# Reading a nanobody interface on the ribonuclease P protein, one mutation at a time

The target is the protein component of bacterial ribonuclease P, here from Eubacteriales. It partners a catalytic RNA to trim the leader from precursor transfer RNAs. The chain shown may be one domain of the full protein.

Target sequence: MKFRAIRENHLYQKAYAKGKRAVMPSVAVYLLPDYAAKRLAKAHPAKQTVNRIGLTVSKKLGGAVVRSRTRRILREGLRTLMKERPMKTGFLIVIAARAAALPKKSTEIRRELEVAFEKLGMFK

The site combines helices, strands and the loops between them. Its character is strongly basic: Arg67, Arg71, Arg72 and Arg75 lie here, with Lys59 nearby. Tyr12 and Tyr16 add aromatic surface, Asn9 and Gln13 add polar groups, and the stretch around Gly63, Ala64 and Val65 offers small side chains and exposed backbone.

The binder is a nanobody, a single antibody domain that contacts its target mostly through three loops, CDR1 to CDR3. Both chains are numbered sequentially from their first residue, not by an antibody scheme.

Starting binder sequence: QVQLQESGGGLVAAGGSLRLSCAASGNTFSIDDMGWYRQAPGKERELVASISKGGKPDYADSVKGRFTISRDNAKNTVYLAMASLKPEDTAVYYCAAFVYFGPSGGYNYDIELEYWGQGTQVTVSS

In the starting model, binder acids face target bases: Asp33 pairs with Arg67, Glu44 with Arg72, Glu112 with Arg71 and Glu114 with Arg75. CDR3 supplies most of the remaining contacts, many of them aromatic.

Nothing here was measured: the structures, and every effect on binding, come from a prediction model's assessment of the interface. Each round changes the best design so far, and a mutation is kept only if the result is predicted to bind better.

## Round 1: p.Asp110Trp

Asp110 sits in CDR3 of the binder. Its backbone hydrogen-bonds to the target's Tyr16, while its side chain hydrogen-bonds to and packs against Ser58. The mutation replaces this small, charged residue with a large aromatic one.

If p.Asp110Trp is introduced, the predicted verdict for binding will be impairment. The starting design remains the best design so far.

The model cannot place Trp110 with confidence, so no new contacts can be described. The likely reason is that a bulky, uncharged ring is a poor substitute for a compact acid beside a polar serine.

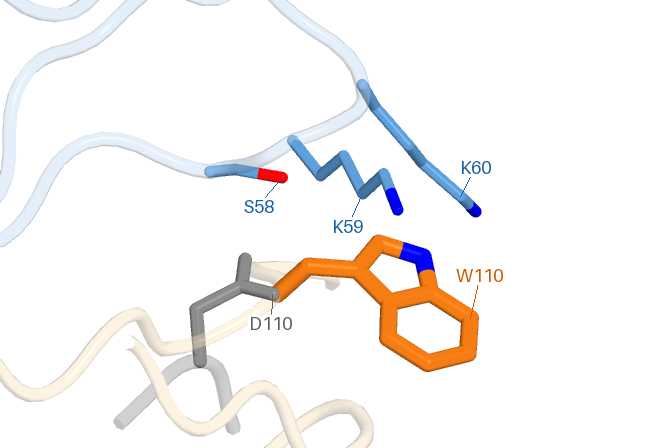
Close-up of p.Asp110Trp near the target's Ser58, Lys59 and Lys60, with the old side chain in gray, the new one in orange and target residues in blue. In every panel, a dashed line is a polar contact in that particular model; the text follows the consensus of the predictions, so the two can differ.

## Round 2: p.Phe98Met

Phe98, also in CDR3, lays its ring against the target's Arg71. Methionine is still hydrophobic, but flexible and not aromatic.

The short version for p.Phe98Met: likely better binding. The mutation is carried forward, and Met98 is now part of the best design so far.

The contacts do not explain this gain. Met98 makes only marginal contact with Arg71, and the binder's Glu112 also loses its packing against that arginine. The prediction simply suggests that the aromatic ring is not needed here.

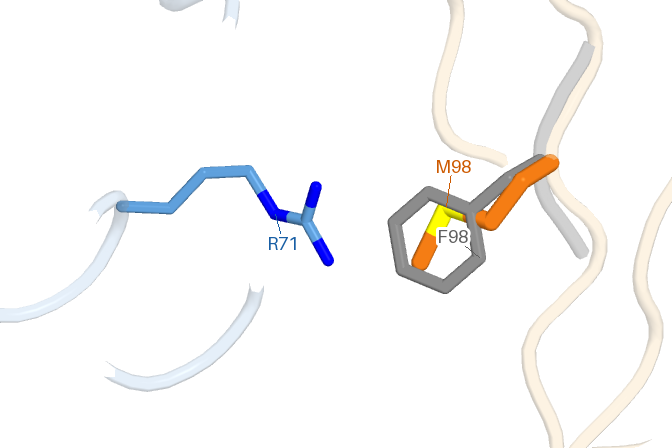
Close-up of p.Phe98Met beside the target's Arg71.

## Round 3: p.Leu113Ile

Leu113 lies late in CDR3 and packs against Arg7, Glu8 and Tyr12 of the target. Isoleucine has the same size and the same greasy character, with its branch in a different place.

Binding-wise, the p.Leu113Ile variant is predicted to be unchanged. It is not kept, so Leu113 stays in the best design so far.

Ile113 still packs against Arg7 and Glu8 but no longer against Tyr12. Meanwhile, the backbone of the binder's Glu114 gains a hydrogen bond to Arg7. The near-equal result probably reflects how alike the two side chains are in size and polarity.

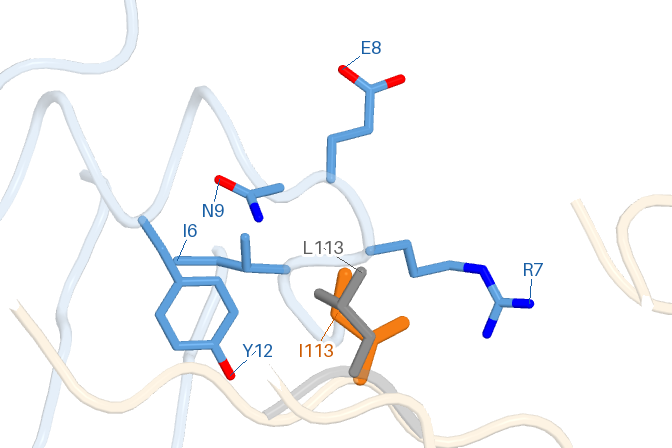
Close-up of p.Leu113Ile among the target's Ile6, Arg7, Glu8, Asn9 and Tyr12.

## Round 4: p.Tyr109Phe

Tyr109 is a CDR3 residue whose ring packs against the target's Tyr16. Changing it to phenylalanine keeps the ring and removes only the hydroxyl group.

If p.Tyr109Phe is introduced, the predicted verdict for binding will be severe impairment. Tyr109 stays in the best design so far.

Phe109 has no reliable modelled position. Since the hydroxyl is the only thing removed, its polarity probably matters, although the tyrosine's listed contact in this model is packing alone.

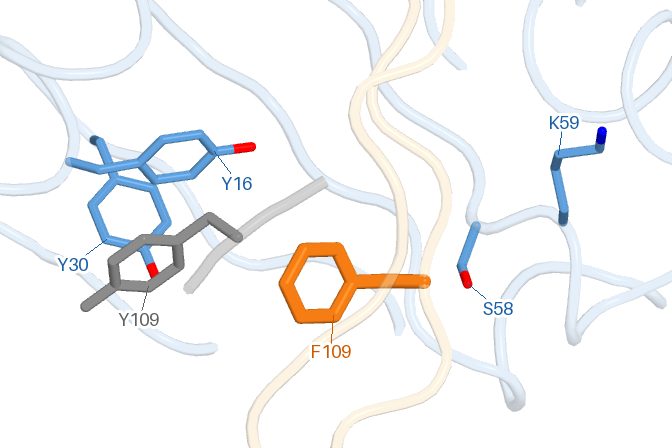
Close-up of p.Tyr109Phe, with the variant laid onto the earlier design's pose, near the target's Tyr16, Tyr30, Ser58 and Lys59.

## Round 5: p.Asp58Glu with p.Leu113Ile

Asp58, in CDR2, uses its side chain to hydrogen-bond to the target backbone at Ala64 and Val65, and it packs against Val65. Glutamate keeps the negative charge on a longer arm. The second mutation brings back isoleucine at position 113, where leucine packs against Arg7, Glu8 and Tyr12.

The short version for p.Asp58Glu with p.Leu113Ile: likely better binding. Both mutations are carried into the best design so far.

Glu58 now packs against Gly63 and Ala64 and hydrogen-bonds to the backbone of Ala64. Ile113 keeps Arg7 and Glu8, and Glu112 gains packing against Val57. Since p.Leu113Ile alone made little difference in the same background, the longer acid plausibly contributes to the gain, but it is not tested by itself, and the pair may work together.

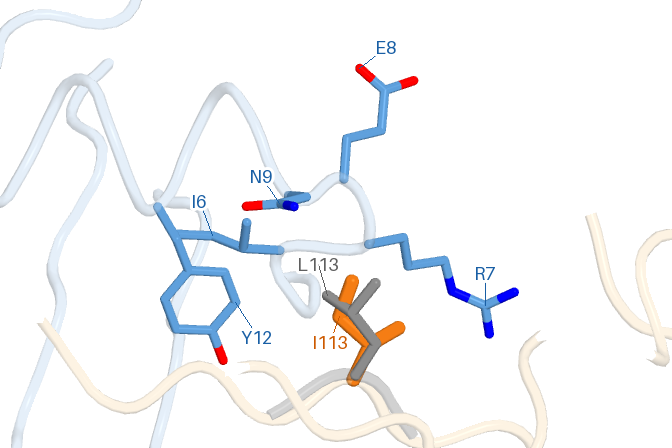
Close-up of p.Leu113Ile, one of this round's two mutations, among the target's Ile6, Arg7, Glu8, Asn9 and Tyr12.

## Round 6: p.Glu58Gln

Glu58 packs against Gly63 and Ala64 and hydrogen-bonds to the backbone of Ala64. Glutamine is almost the same size and still polar, but it carries no charge, so this is a fairly clean test of the charge.

Binding-wise, the p.Glu58Gln variant is predicted to be impaired. Glu58 stays.

The listed contacts are the same for Gln58 as for Glu58: the same packing, and the same hydrogen bond to the target backbone. What differs is the negative charge, which is probably favorable near so basic a surface.

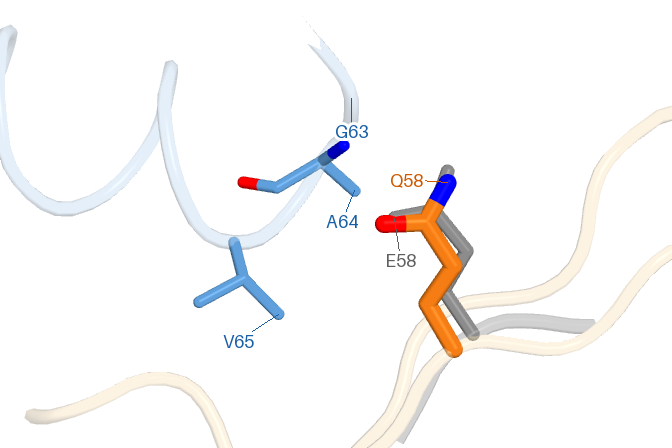
Close-up of p.Glu58Gln by the target's Gly63, Ala64 and Val65.

## Round 7: p.Glu58Leu with p.Phe101Asn

Position 58 changes again, this time to a greasy side chain in place of the acid that reaches Gly63 and Ala64. In CDR3, Phe101, which packs against the target's Asn9, becomes a small polar asparagine.

If p.Glu58Leu and p.Phe101Asn are introduced together, the predicted verdict for binding will be severe impairment. Neither is kept.

The model places neither new side chain confidently. Leucine cannot supply the charge or the hydrogen bond that glutamate offers, which may be part of the problem, but this round cannot divide the loss between the two positions.

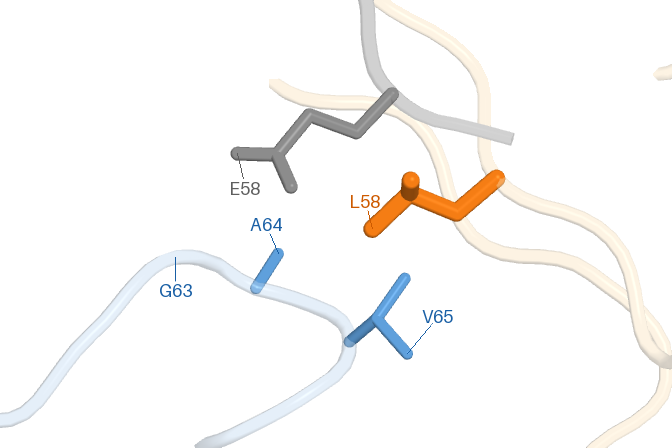
Close-up of p.Glu58Leu, one of this round's two mutations, by the target's Gly63, Ala64 and Val65.

## Round 8: p.Ser50Met with p.Ile111Tyr

Ser50, in CDR2, only grazes the target's Ala64. Ile111, in CDR3, packs against Tyr12 and Tyr16. Both positions receive larger side chains, methionine and tyrosine.

The short version for p.Ser50Met with p.Ile111Tyr: likely no change. The best design so far keeps Ser50 and Ile111.

Met50 packs against Ala64. Tyr111 packs against Asn9, Tyr12, Tyr16 and Thr56, and hydrogen-bonds to both the side chain and the backbone of Asn9. Elsewhere, Tyr37 gains a hydrogen bond to Ser68, and Asp110 gains one to the backbone of Lys59. In exchange, the backbone hydrogen bonds from Asp110 to Tyr16 and from Glu112 to Tyr12 disappear, as does Glu112's packing against Thr56. The new contacts may be offset by the lost ones.

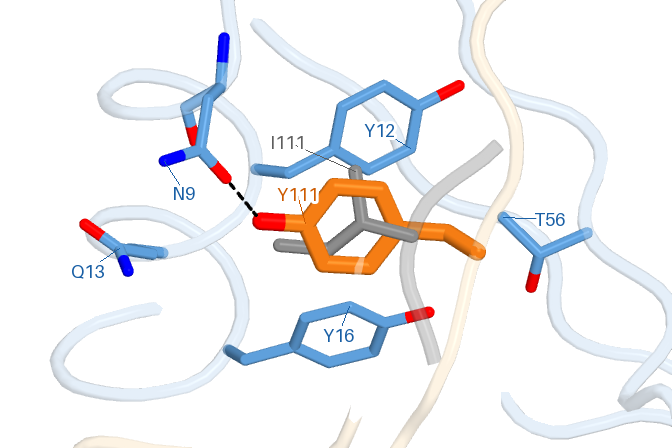
Close-up of p.Ile111Tyr, one of this round's two mutations, among the target's Asn9, Tyr12, Gln13, Tyr16 and Thr56.

## Round 9: p.Ile111Ala

Ile111 again starts out packed against Tyr12 and Tyr16. Alanine trims the side chain to a single methyl group.

Binding-wise, the p.Ile111Ala variant is predicted to be improved. Ala111 joins the best design so far.

Ala111 packs against Tyr12 only, so the visible contact shrinks while the prediction improves. The contacts do not explain why. The result does suggest that a large side chain is not required at this position.

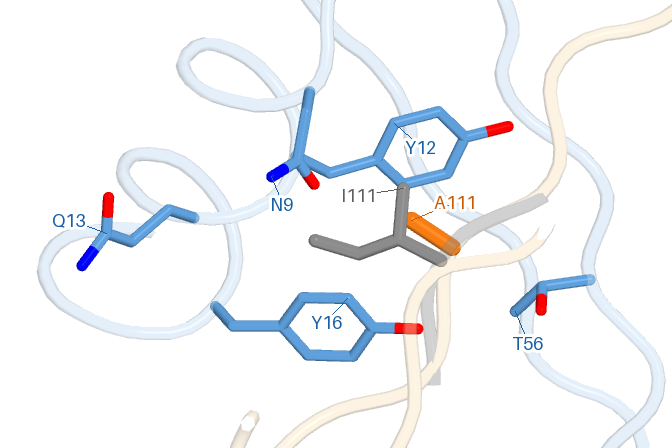
Close-up of p.Ile111Ala among the target's Asn9, Tyr12, Gln13, Tyr16 and Thr56.

## Round 10: p.Tyr100Glu with p.Ile113Ser

Tyr100, in CDR3, packs against the target's Lys59. Ile113 packs against Arg7, Glu8 and Tyr12. The first becomes an acid, the second a small polar serine.

If p.Tyr100Glu and p.Ile113Ser are introduced together, the predicted verdict for binding will be severe impairment. Tyr100 and Ile113 both stay.

Neither replacement settles into a trustworthy position. Both mutations remove hydrophobic bulk that was packed against the target, a plausible cause, though the share owed to each is unknown. An acid near a lysine might look attractive on paper, yet it does not rescue this pair.

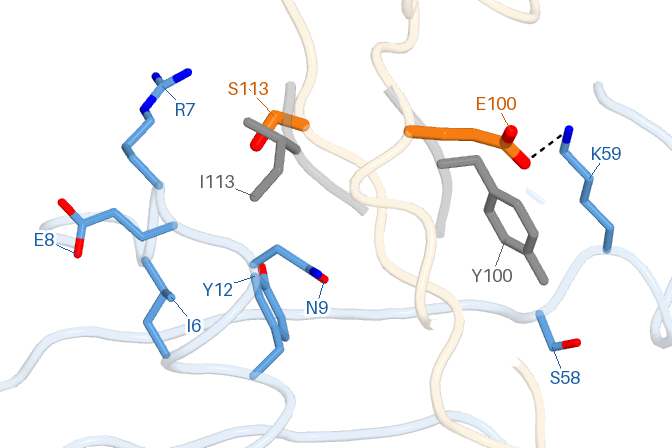
Close-up of p.Tyr100Glu and p.Ile113Ser, with the target's Ile6, Arg7, Glu8, Asn9, Tyr12, Ser58 and Lys59.

## Round 11: p.Ser50Asn with p.Phe101Tyr

Ser50 still only grazes Ala64, and Phe101 still packs against Asn9. Asparagine is a larger polar residue, while tyrosine adds a hydroxyl to the ring of phenylalanine.

The short version for p.Ser50Asn with p.Phe101Tyr: likely no change. Neither mutation is carried forward.

Asn50 now packs against Ala64, and Tyr101 packs against Asn9 as phenylalanine did. The added contact at position 50 brings no predicted benefit in this pairing.

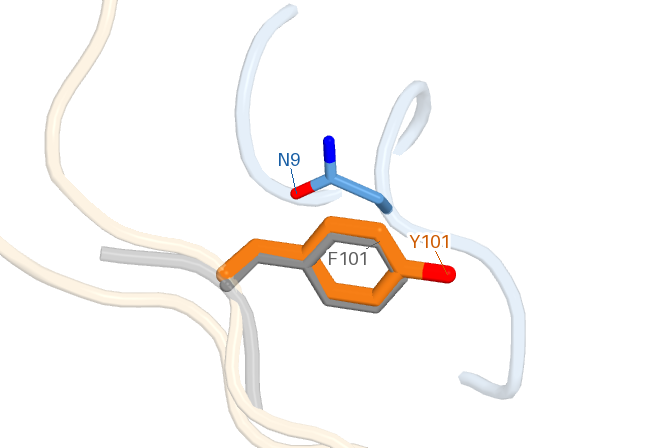
Close-up of p.Phe101Tyr, one of this round's two mutations, at the target's Asn9.

## Round 12: p.Phe101Tyr

Here the position 101 mutation stands alone. Phe101 packs against the target's Asn9, and Ser50 is left untouched.

Binding-wise, the p.Phe101Tyr variant is predicted to be unchanged. Phe101 stays in the best design so far.

Tyr101 keeps the packing against Asn9. The shared aromatic ring probably explains why the two residues are interchangeable here, with the extra hydroxyl neither helping nor hurting noticeably.

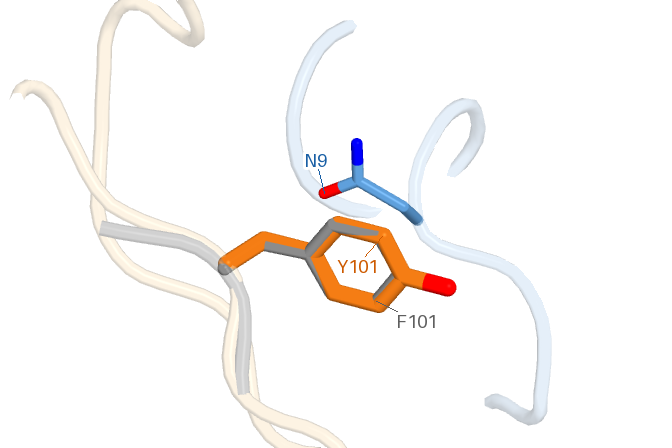
Close-up of p.Phe101Tyr, made alone, at the target's Asn9.

## Round 13: p.Phe101Asn with p.Tyr109Ser

Phe101 packs against Asn9. Tyr109 now does more than it did in the starting model: it hydrogen-bonds to Asn9 and packs against Asn9, Gln13 and Tyr16. Both aromatic residues give way to small polar ones.

If p.Phe101Asn and p.Tyr109Ser are introduced together, the predicted verdict for binding will be severe impairment. Both aromatics stay.

Asn101 still packs against Asn9, but Ser109 is left with only a backbone hydrogen bond to Gln13. Tyr107 picks up packing against Ala28 and Arg98, and Ala111 against Asn9, without making up the loss. Losing the large ring at position 109 is a likely contributor, though the pair does not isolate it.

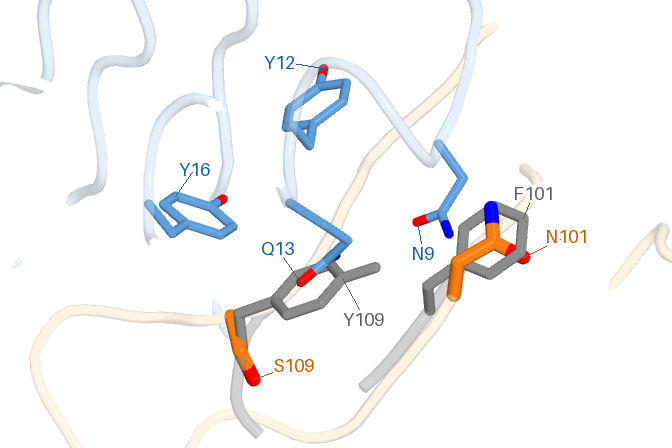
Close-up of p.Phe101Asn and p.Tyr109Ser among the target's Asn9, Tyr12, Gln13 and Tyr16.

## Round 14: p.Tyr107Ser

Tyr107, in CDR3, has only a faint contact with the target's Asn9. Serine removes its ring entirely.

The short version for p.Tyr107Ser: likely no change. Tyr107 stays in the best design so far.

Ser107 packs against Tyr16. Around it, Ser104 gains a hydrogen bond to Gln13, and Tyr109 gains packing against Ala28 and Tyr30. The ring at 107 was contributing little contact, so there was probably little to lose.

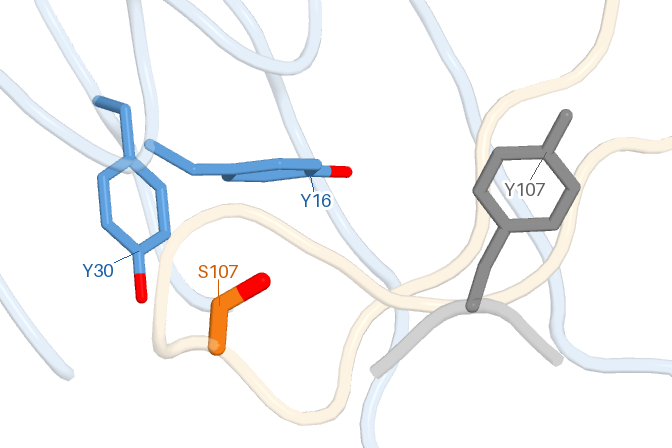
Close-up of p.Tyr107Ser, with the old binder laid onto the new pose, near the target's Tyr16 and Tyr30.

## Round 15: p.Asp32Tyr

Asp32 lies in CDR1, next to Asp33, and has no lasting contact with the target. Tyrosine replaces its negative charge with a bulky aromatic ring.

Binding-wise, the p.Asp32Tyr variant is predicted to be severely impaired. Asp32 stays.

Tyr32 cannot be placed confidently, and direct contacts do not explain the loss, since Asp32 had none to give up. Removing a negative charge that faces a basic site may be part of it.

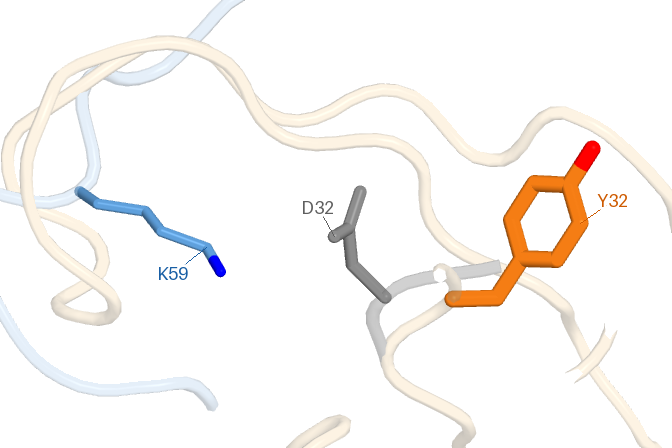
Close-up of p.Asp32Tyr, with the variant laid onto the earlier design's pose, near the target's Lys59.

## The overall best design

The best design overall is the one reached in round 9. It carries p.Asp58Glu, p.Phe98Met, p.Ile111Ala and p.Leu113Ile, and is predicted to bind far better than the starting design.

Final binder sequence: QVQLQESGGGLVAAGGSLRLSCAASGNTFSIDDMGWYRQAPGKERELVASISKGGKPEYADSVKGRFTISRDNAKNTVYLAMASLKPEDTAVYYCAAMVYFGPSGGYNYDAEIEYWGQGTQVTVSS

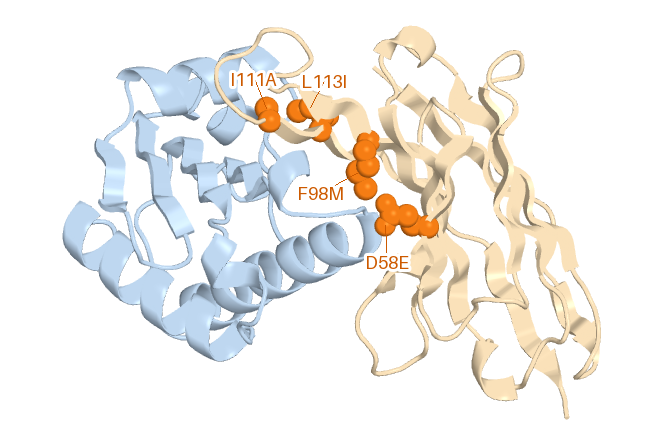
The whole final complex, with the target in pale blue, the binder in pale orange and the side chains that differ from the start shown as orange spheres.

## What this target wants from a binder

The predictions favor a binder that brings negative charge to a basic surface and places aromatic side chains at selected points. In the final model, Asp33 pairs with the target's Arg67, Glu44 with Arg72, Glu112 with Arg71, and Glu114 with both Arg71 and Arg75. These acids were never mutated, so their importance is inferred from their contacts.

Position 58 is the best-tested acid. Glutamate is favored over glutamine, which points to charge as well as hydrogen bonding. Its advantage over aspartate is likely but was seen only alongside a second mutation. Asp110 should also stay compact and polar, as far as one tryptophan test can show. Asp32 is worth keeping even without a direct contact.

Among the aromatics, Tyr109 matters most clearly: losing just its hydroxyl is predicted to be very costly. Position 101 accepts phenylalanine or tyrosine, while asparagine appeared only in pairs that fared badly. Tyr100 is best left alone, though its one test was also part of a pair. Position 113 suits leucine or isoleucine, and serine there is a risk for the same reason.

Bigger is not always better. Methionine is favored over phenylalanine at position 98, and alanine over isoleucine at 111. Larger residues at position 50 gained contact without predicted benefit, and Tyr107 can shrink to serine at little cost. The main things to avoid are stripping away negative charge, trimming Tyr109, and assuming that more contact must mean tighter binding.